# Reshaping a nanobody against a Xanthomonas lysozyme inhibitor domain

An isoleucine lies on one strand of this target, a greasy side chain with a glutamate, an arginine and an alanine-rich loop nearby. The target is a C-type lysozyme inhibitor domain-containing protein from Xanthomonas, possibly just one domain of it, and the binder is a nanobody. Every structure and binding effect described here is computed, not measured.

Target: MGWRCGQRMIATRFDSAADALELTLEDRRLILVSAQAASGTRFADAQGNQFWEHAGEATLSLAGGEALKCVHEATTTIG

Starting nanobody: QVQLQESGGGLVQPGGSLRLSCAASGTISFSGLVGWYRQAPGKERELVASILSSGFTSYAESVEGRFTISRDNVKNTLYLQMNSLKPEDTAMYYCRDQKTGSWGQGTQVTVSS

Backbone model:
Amino acid sequence: MGWRCGQRMIATRFDSAADALELTLEDRRLILVSAQAASGTRFADAQGNQFWEHAGEATLSLAGGEALKCVHEATTTIG
Amino acid sequence: QVQLQESGGGLVQPGGSLRLSCAASGTISFSGLVGWYRQAPGKERELVASILSSGFTSYAESVEGRFTISRDNVKNTLYLQMNSLKPEDTAMYYCRDQKTGSWGQGTQVTVSS
Repeated sequence: MGWRCGQRMIATRFDSAADALELTLEDRRLILVSAQAASGTRFADAQGNQFWEHAGEATLSLAGGEALKCVHEATTTIG
Repeated sequence: QVQLQESGGGLVQPGGSLRLSCAASGTISFSGLVGWYRQAPGKERELVASILSSGFTSYAESVEGRFTISRDNVKNTLYLQMNSLKPEDTAMYYCRDQKTGSWGQGTQVTVSS
């Protein structure tokens, strides 16, 4: 699944067996596990990276304080 | 329930290599997400590397390019190849199956001249 987050393109793939999200951002690879959320779907790791989807939009929060608003793109393959 | 057993630790000089193994006991394959953690004395346990059953991997920045996580589904074993070892890599290394939250007992890695 492709997302545009600011000027960046990212790809996500849900792994249902692991209940985890594969996330590729440029040359960075993150594995985010399903996490508790009041609304929508949230994935996070222990390093402070998070992907939180709600109502067709998402927020990508990276360790180091960068937070990007993400919108769903038509199918775009990254990598 | 999965029981995890780490092995392959030891004493090595800086720049050396070690290969850690983690075997899952019983009949259960590793879950979809497994990883290696480490803990030095007086420090918090930290994630070193993780791998999904799809083969997708992620590494801590401090080990990127030096460590390689892999899994052997036939042997039901998780590996960590550790190259270019530094004194800062000295720690007890643990494997963990994310789904069960299970930890192994650990294997000591000591890097010193």

Residues are numbered straight along each chain, without an antibody scheme. At the start, the nanobody's Leu33 (CDR1) and its Leu52, Phe56 and Ser58 (CDR2) surround that isoleucine, the target's Ile31. Each round makes substitutions in the best design so far.

1. Which is predicted to bind more strongly, G32A/Q98A or the starting design? Gly32 in CDR1 grazes the target's Ala18, and Gln98 in CDR3 rests against its Val33. The starting design wins by a wide margin. The variant has no reliable modelled position on the target, and neither substitution can be blamed alone.

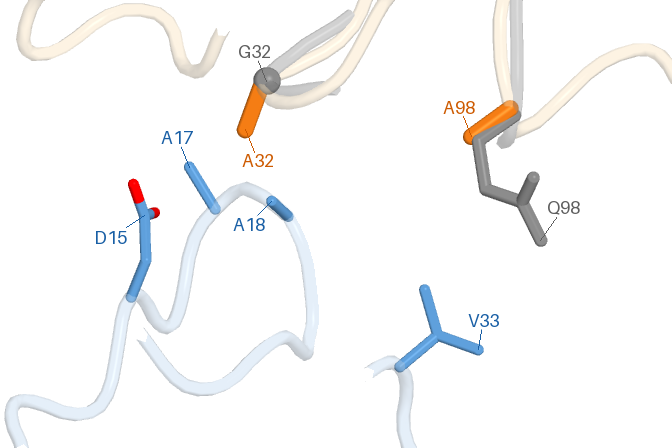
G32A/Q98A laid onto the earlier pose near the target's Ala18 and Val33, with old side chains gray, new ones orange and target residues blue. Only one of the repeated predictions is pictured each time, with dashes for its possible hydrogen bonds; a bond that most other predictions lack is treated as absent in the text.

2. Which way does L52I/S53L/F56I shift affinity? In CDR2, Leu52 and Phe56 both meet the target's Glu22 and Ile31, Phe56 also reaches its Arg29, and Ser53 has no regular partner. Predicted affinity falls steeply, and no dependable pose emerges. Reshaping two central side chains together may spoil the fit.

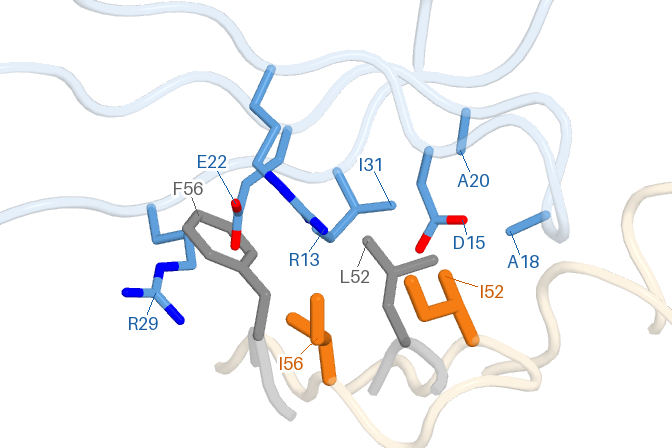
L52I and F56I beside the target's Glu22, Arg29 and Ile31.

3. Does S50D leave affinity intact? Ser50 in CDR2 only brushes the target's Ile31. Yes, predicted affinity holds. Aspartate sits more fully against Ile31, but a carboxylate probably gains little from a hydrocarbon neighbour, so serine stays.

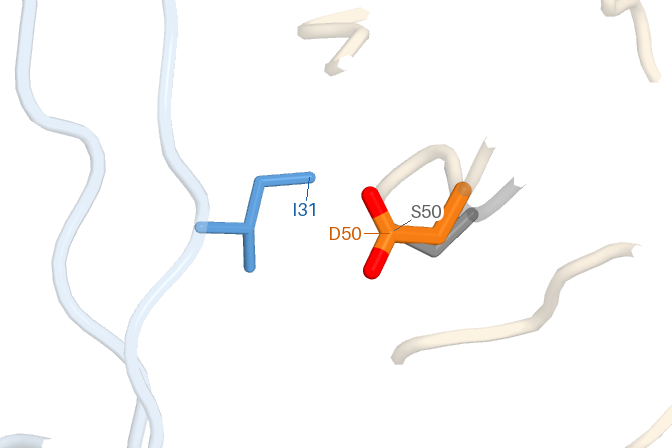
S50D next to the target's Ile31.

4. Is binding impaired by G32N/S54E? Gly32 skims the target's Ala18, while Ser54 in CDR2 hydrogen-bonds to its Glu22. Yes, predicted binding is badly impaired, with no trustworthy pose. A new glutamate could repel the target's Glu22 and Asp15, though the asparagine may also contribute.

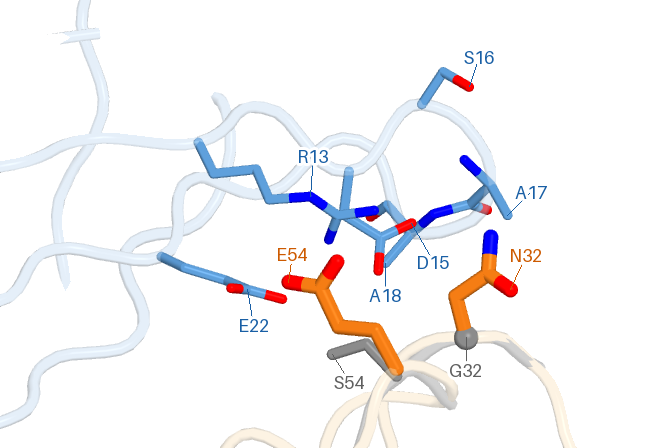
G32N/S54E laid onto the earlier pose near the target's Asp15, Ala18 and Glu22.

5. What does G32Y/F56I do to recognition? Gly32 lies just within reach of the target's Ala18, and Phe56 covers its Glu22, Arg29 and Ile31. Predicted recognition suffers greatly, and the complex cannot be placed with confidence. Tyrosine may crowd the target's loop, or the phenyl ring may be missed.

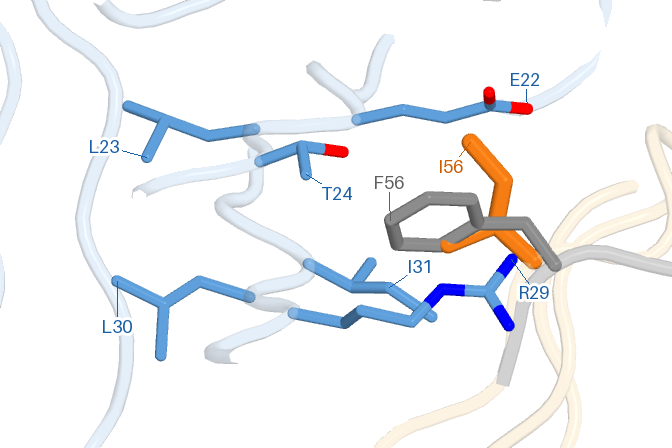
F56I laid onto the earlier pose among the target's Glu22, Arg29 and Ile31.

6. Does Q98E or the best design so far bind more strongly? Gln98 leans on the target's Val33. The two look equivalent in the prediction. Glutamate makes no lasting contact, which suggests that this touch on Val33 is worth little. Gln98 stays.

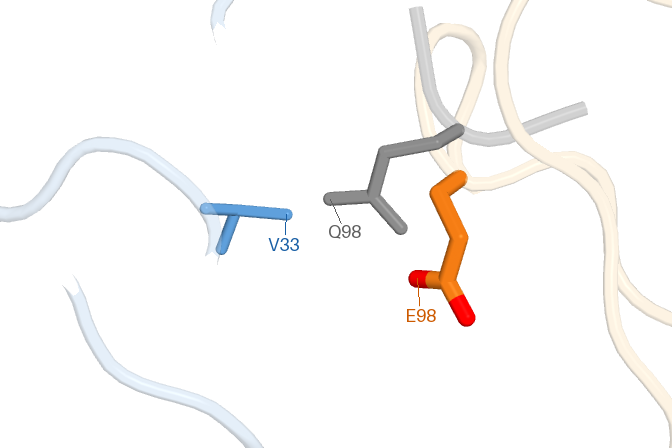
Q98E near the target's Val33.

7. In which direction does G32A/S50Q move affinity? Gly32 and Ser50 make only glancing contact, with the target's Ala18 and Ile31 respectively. Predicted affinity rises, and both substitutions carry forward. Ala32 nestles against the target's Ala17 and Ala18, while Gln50 still just grazes Ile31. Methyl against methyl is a plausible gain, but G32A also featured in round 1's collapse, so its partner seems to matter.

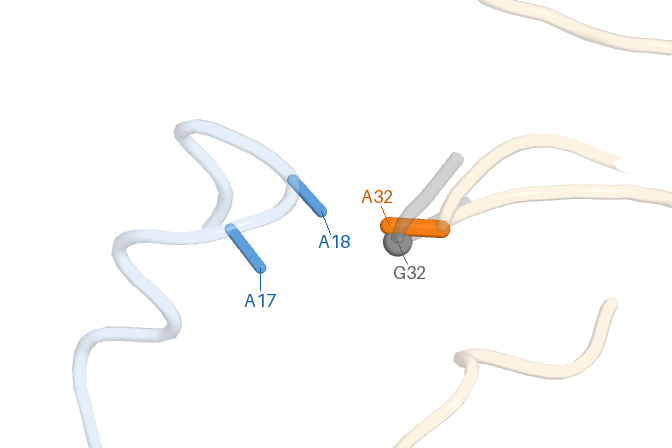
G32A beside the target's Ala17 and Ala18.

8. Does affinity survive I51T/F56V/Y59F? In CDR2, Ile51 brushes the target's Ile31, Tyr59 brushes its Arg29, and Phe56 lies across both and Glu22. No, predicted affinity drops. Val56 keeps the ring's partners, Thr51 loses touch, and Phe59 skims the target's Gln47. Both Leu52 and Ser54 let go of Glu22, hinting that the whole loop sits less well.

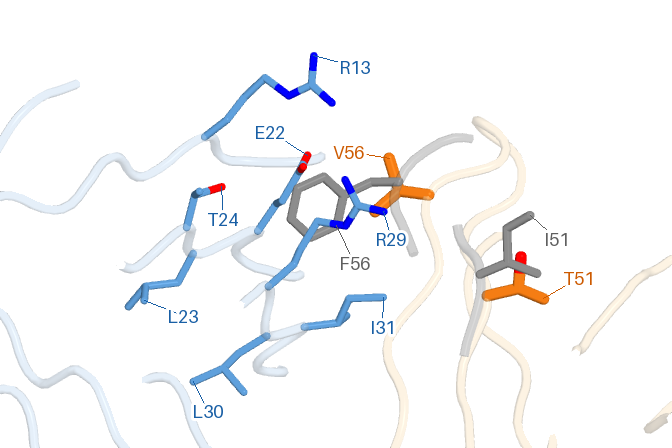
I51T and F56V near the target's Glu22, Arg29 and Ile31.

9. Does T57A harm binding? Thr57 in CDR2 lightly touches the target's Arg29 and Ile31. No, predicted binding is preserved. Alanine keeps those light touches, and Ser58 loses its hydrogen bond to the Arg29 backbone at no apparent cost. Without a gain, threonine remains.

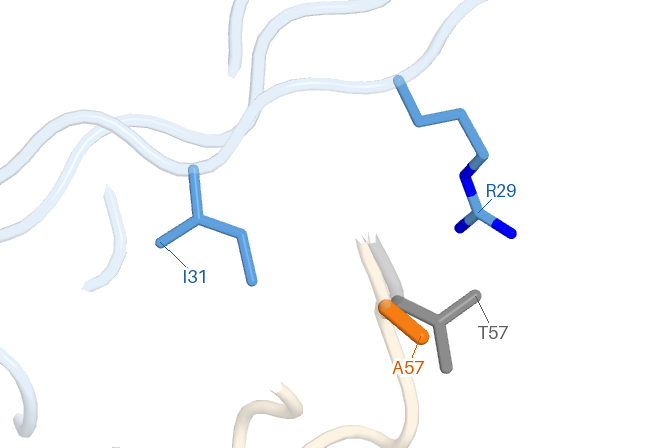
T57A alongside the target's Arg29 and Ile31.

10. How does S54K affect recognition? Ser54 donates a hydrogen bond to the target's Glu22. Predicted recognition is essentially the same. Lysine forms salt bridges with the target's Asp15 and Glu22, and the nanobody's Glu61 now meets the target's Arg28. Exposed ion pairs often only repay the cost of shedding water, which may apply here. Ser54 is kept.

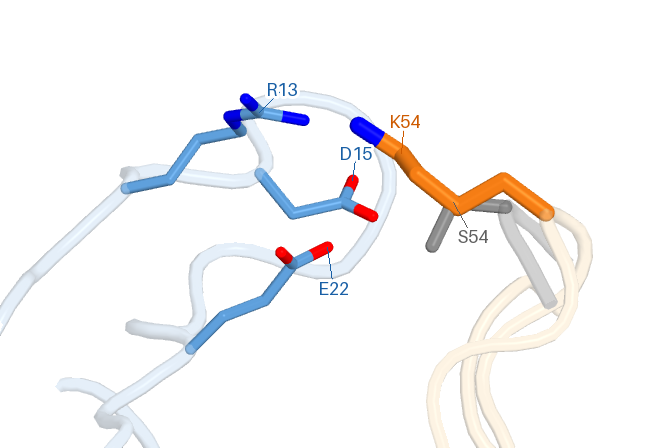
S54K with the target's Asp15 and Glu22.

11. How does L52I/Q98N rank against the best design so far? Leu52 now contacts the target's Asp15, Glu22 and Ile31, while Gln98 only skims its Val33. Neither is predicted to be stronger, so nothing changes. Ile52 keeps leucine's partners and adds the target's Ala18, and Asn98 still skims Val33. A similarly sized hydrophobe seems acceptable at 52.

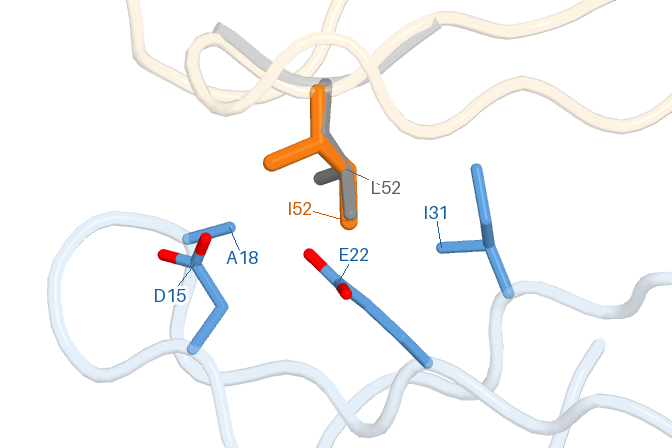
L52I among the target's Asp15, Ala18, Glu22 and Ile31.

12. Does F56H send affinity up or down? Phe56 spans the target's Glu22, Arg29 and Ile31. Down, in the prediction. Histidine hydrogen-bonds to Glu22 but leaves Arg29 and Ile31, and Ser54 loses its own bond to Glu22. Gln50 moves closer to Ile31, yet the smaller, polar ring apparently gives up too much cover.

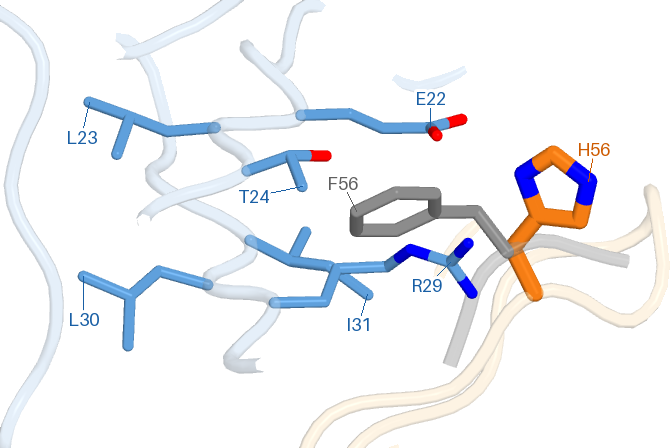
F56H near the target's Glu22, Arg29 and Ile31.

13. Is affinity intact after A32S/F56W? Ala32 sits against the target's Ala17 and Ala18, and Phe56 against its Glu22, Arg29 and Ile31. No, computed affinity declines. Serine retains only Ala18, while tryptophan reaches the same residues as phenylalanine. Either the polar hydroxyl or the bulkier ring could be responsible.

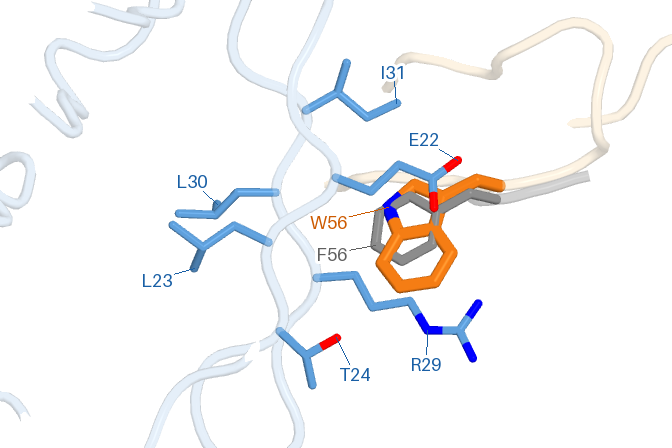
F56W against the target's Glu22, Arg29 and Ile31.

14. Is binding weakened by F56L? The ring of Phe56 rests on the target's Glu22, Arg29 and Ile31. Yes, predicted binding is far weaker. Leucine touches the same residues, but Ser54's hydrogen bond to Glu22 disappears. Greasiness alone seems insufficient, and a flat phenyl face may suit this surface better.

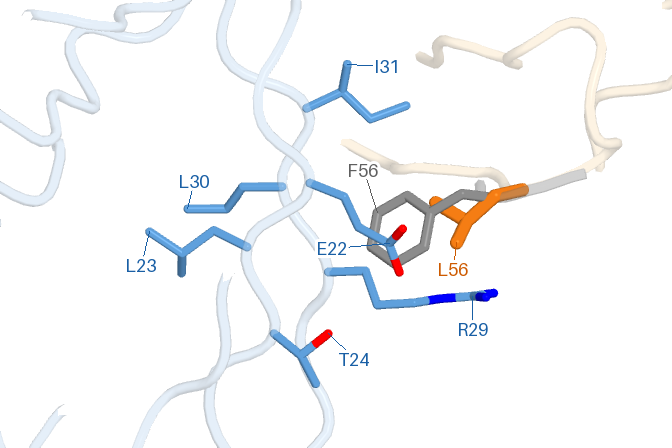
F56L facing the target's Glu22, Arg29 and Ile31.

15. What happens to recognition with L52K? Leu52 is tucked among the target's Asp15, Glu22 and Ile31. Predicted recognition deteriorates sharply, leaving no credible pose. Despite the nearby acids, this position probably needs a hydrophobe, since a charge against Ile31 would be costly to bury.

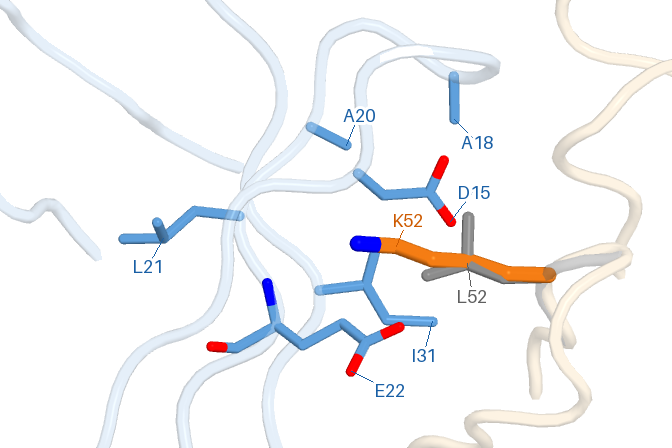
L52K laid onto the earlier pose near the target's Asp15, Glu22 and Ile31.

16. Which binds more strongly, L33F or the best design so far? Leu33 in CDR1 presses on the target's Ile31. The variant is predicted to be stronger, and it is carried forward. Phe33 bridges Ile31 and Val33, while the nanobody's Leu52 and Lys99 pick up the target's Ala18. The larger ring likely covers nonpolar surface that leucine leaves open.

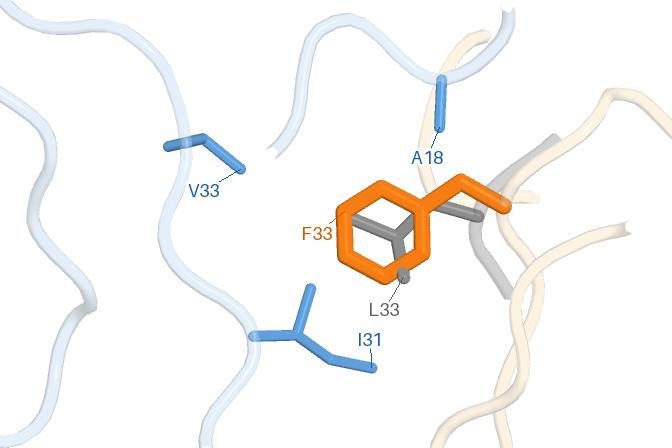
L33F with the target's Ala18, Ile31 and Val33.

17. Where does Q50M/L52R/S58M take affinity? Gln50 grazes the target's Ile31, and Leu52 meets its Asp15, Ala18, Glu22 and Ile31. Ser58 hydrogen-bonds to the target's Arg29 backbone and touches its Leu30 and Ile31. Predicted affinity plunges, and no convincing pose is found. A positive charge at 52 echoes round 15, though the methionines are not cleared.

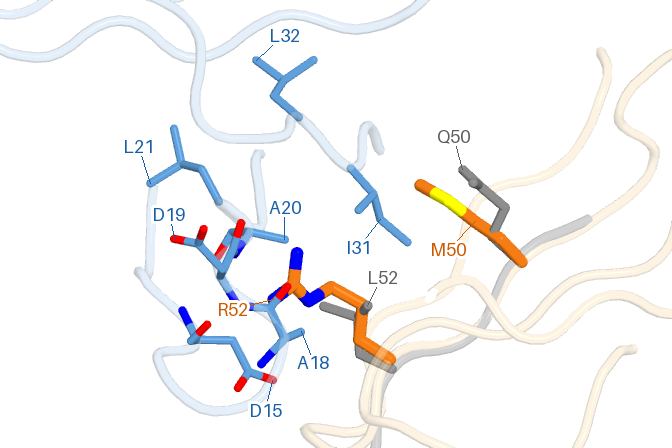
Q50M and L52R laid onto the earlier pose near the target's Asp15, Ala18 and Ile31.

18. Does I28G/A32P/S53R leave affinity unchanged? Ile28 in CDR1 has no regular partner, Ala32 lies against the target's Ala17 and Ala18, and Ser53 brushes its Asp15 and Ala17. No, predicted affinity increases, and all three carry forward. Gly28 stays clear of the target, Pro32 keeps both alanines, and Arg53 skims Ala17. Phe33 gains Ala18 as Leu52 loses it, and Ser58's hydrogen bond goes. These contacts do not explain the gain, though a better CDR1 shape might.

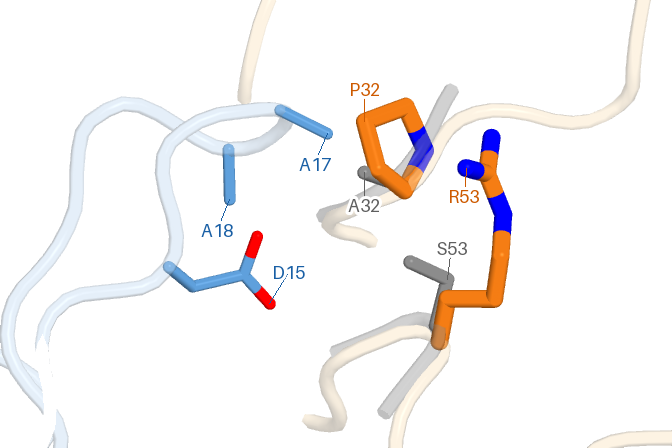
A32P and S53R near the target's Asp15, Ala17 and Ala18.

19. Is binding impaired by F33Y/L52I/F56I? Phe33 covers the target's Ala18, Ile31 and Val33. Leu52 and Phe56 share its Glu22 and Ile31, and Phe56 also meets its Arg29. Yes, predicted binding is severely impaired, with no reliable pose. Given rounds 11 and 14, losing the ring at 56 is a likelier cause than L52I, but the tyrosine is never tested alone.

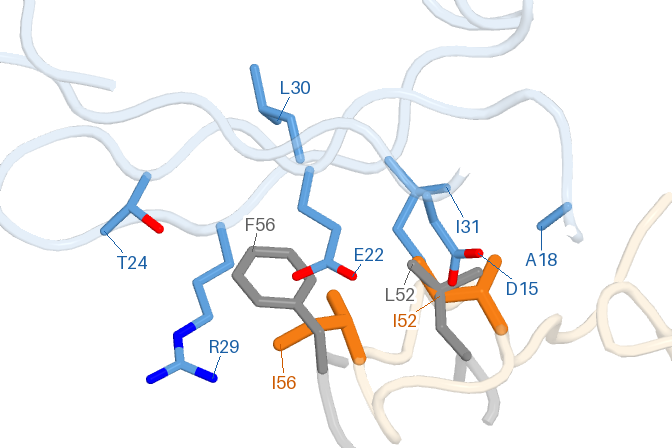
L52I and F56I beside the target's Glu22, Arg29 and Ile31.

The overall best is the round 18 design, which differs from the start by I28G/G32P/L33F/S50Q/S53R. It is predicted to bind far better than the starting nanobody, with moderate confidence in the modelled interface.

Final nanobody: QVQLQESGGGLVQPGGSLRLSCAASGTGSFSPFVGWYRQAPGKERELVAQILRSGFTSYAESVEGRFTISRDNVKNTLYLQMNSLKPEDTAMYYCRDQKTGSWGQGTQVTVSS

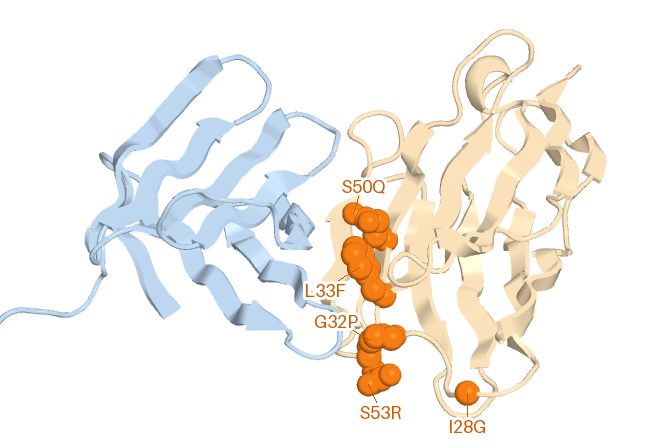
The final complex, with the target pale blue, the nanobody pale orange and the side chains that differ from the start as orange spheres.

The predictions favor a hydrophobic collar around the target's Ile31. On the nanobody, that means phenylalanine at 33, reaching the target's Ala18 and Val33, leucine or perhaps isoleucine at 52, and phenylalanine at 56, lying across the target's Glu22 and Arg29. A compact nonpolar residue at 32, alanine or proline, appears to suit the target's Ala17 and Ala18, though neither is tested alone.

Around that core, the nanobody's Ser54 hydrogen-bonds to the target's Glu22, Ser58 rests against its Leu30 and Ile31, and Lys99 bonds to its Ala17 backbone. Positions 50, 57 and 98 tolerate some change, and extra salt bridges from 54 bring no predicted gain. The predictions argue against a positive charge at 52, more tentatively against an acid at 54 or a large residue at 32, and most consistently against replacing Phe56, since every variant that does so fares worse.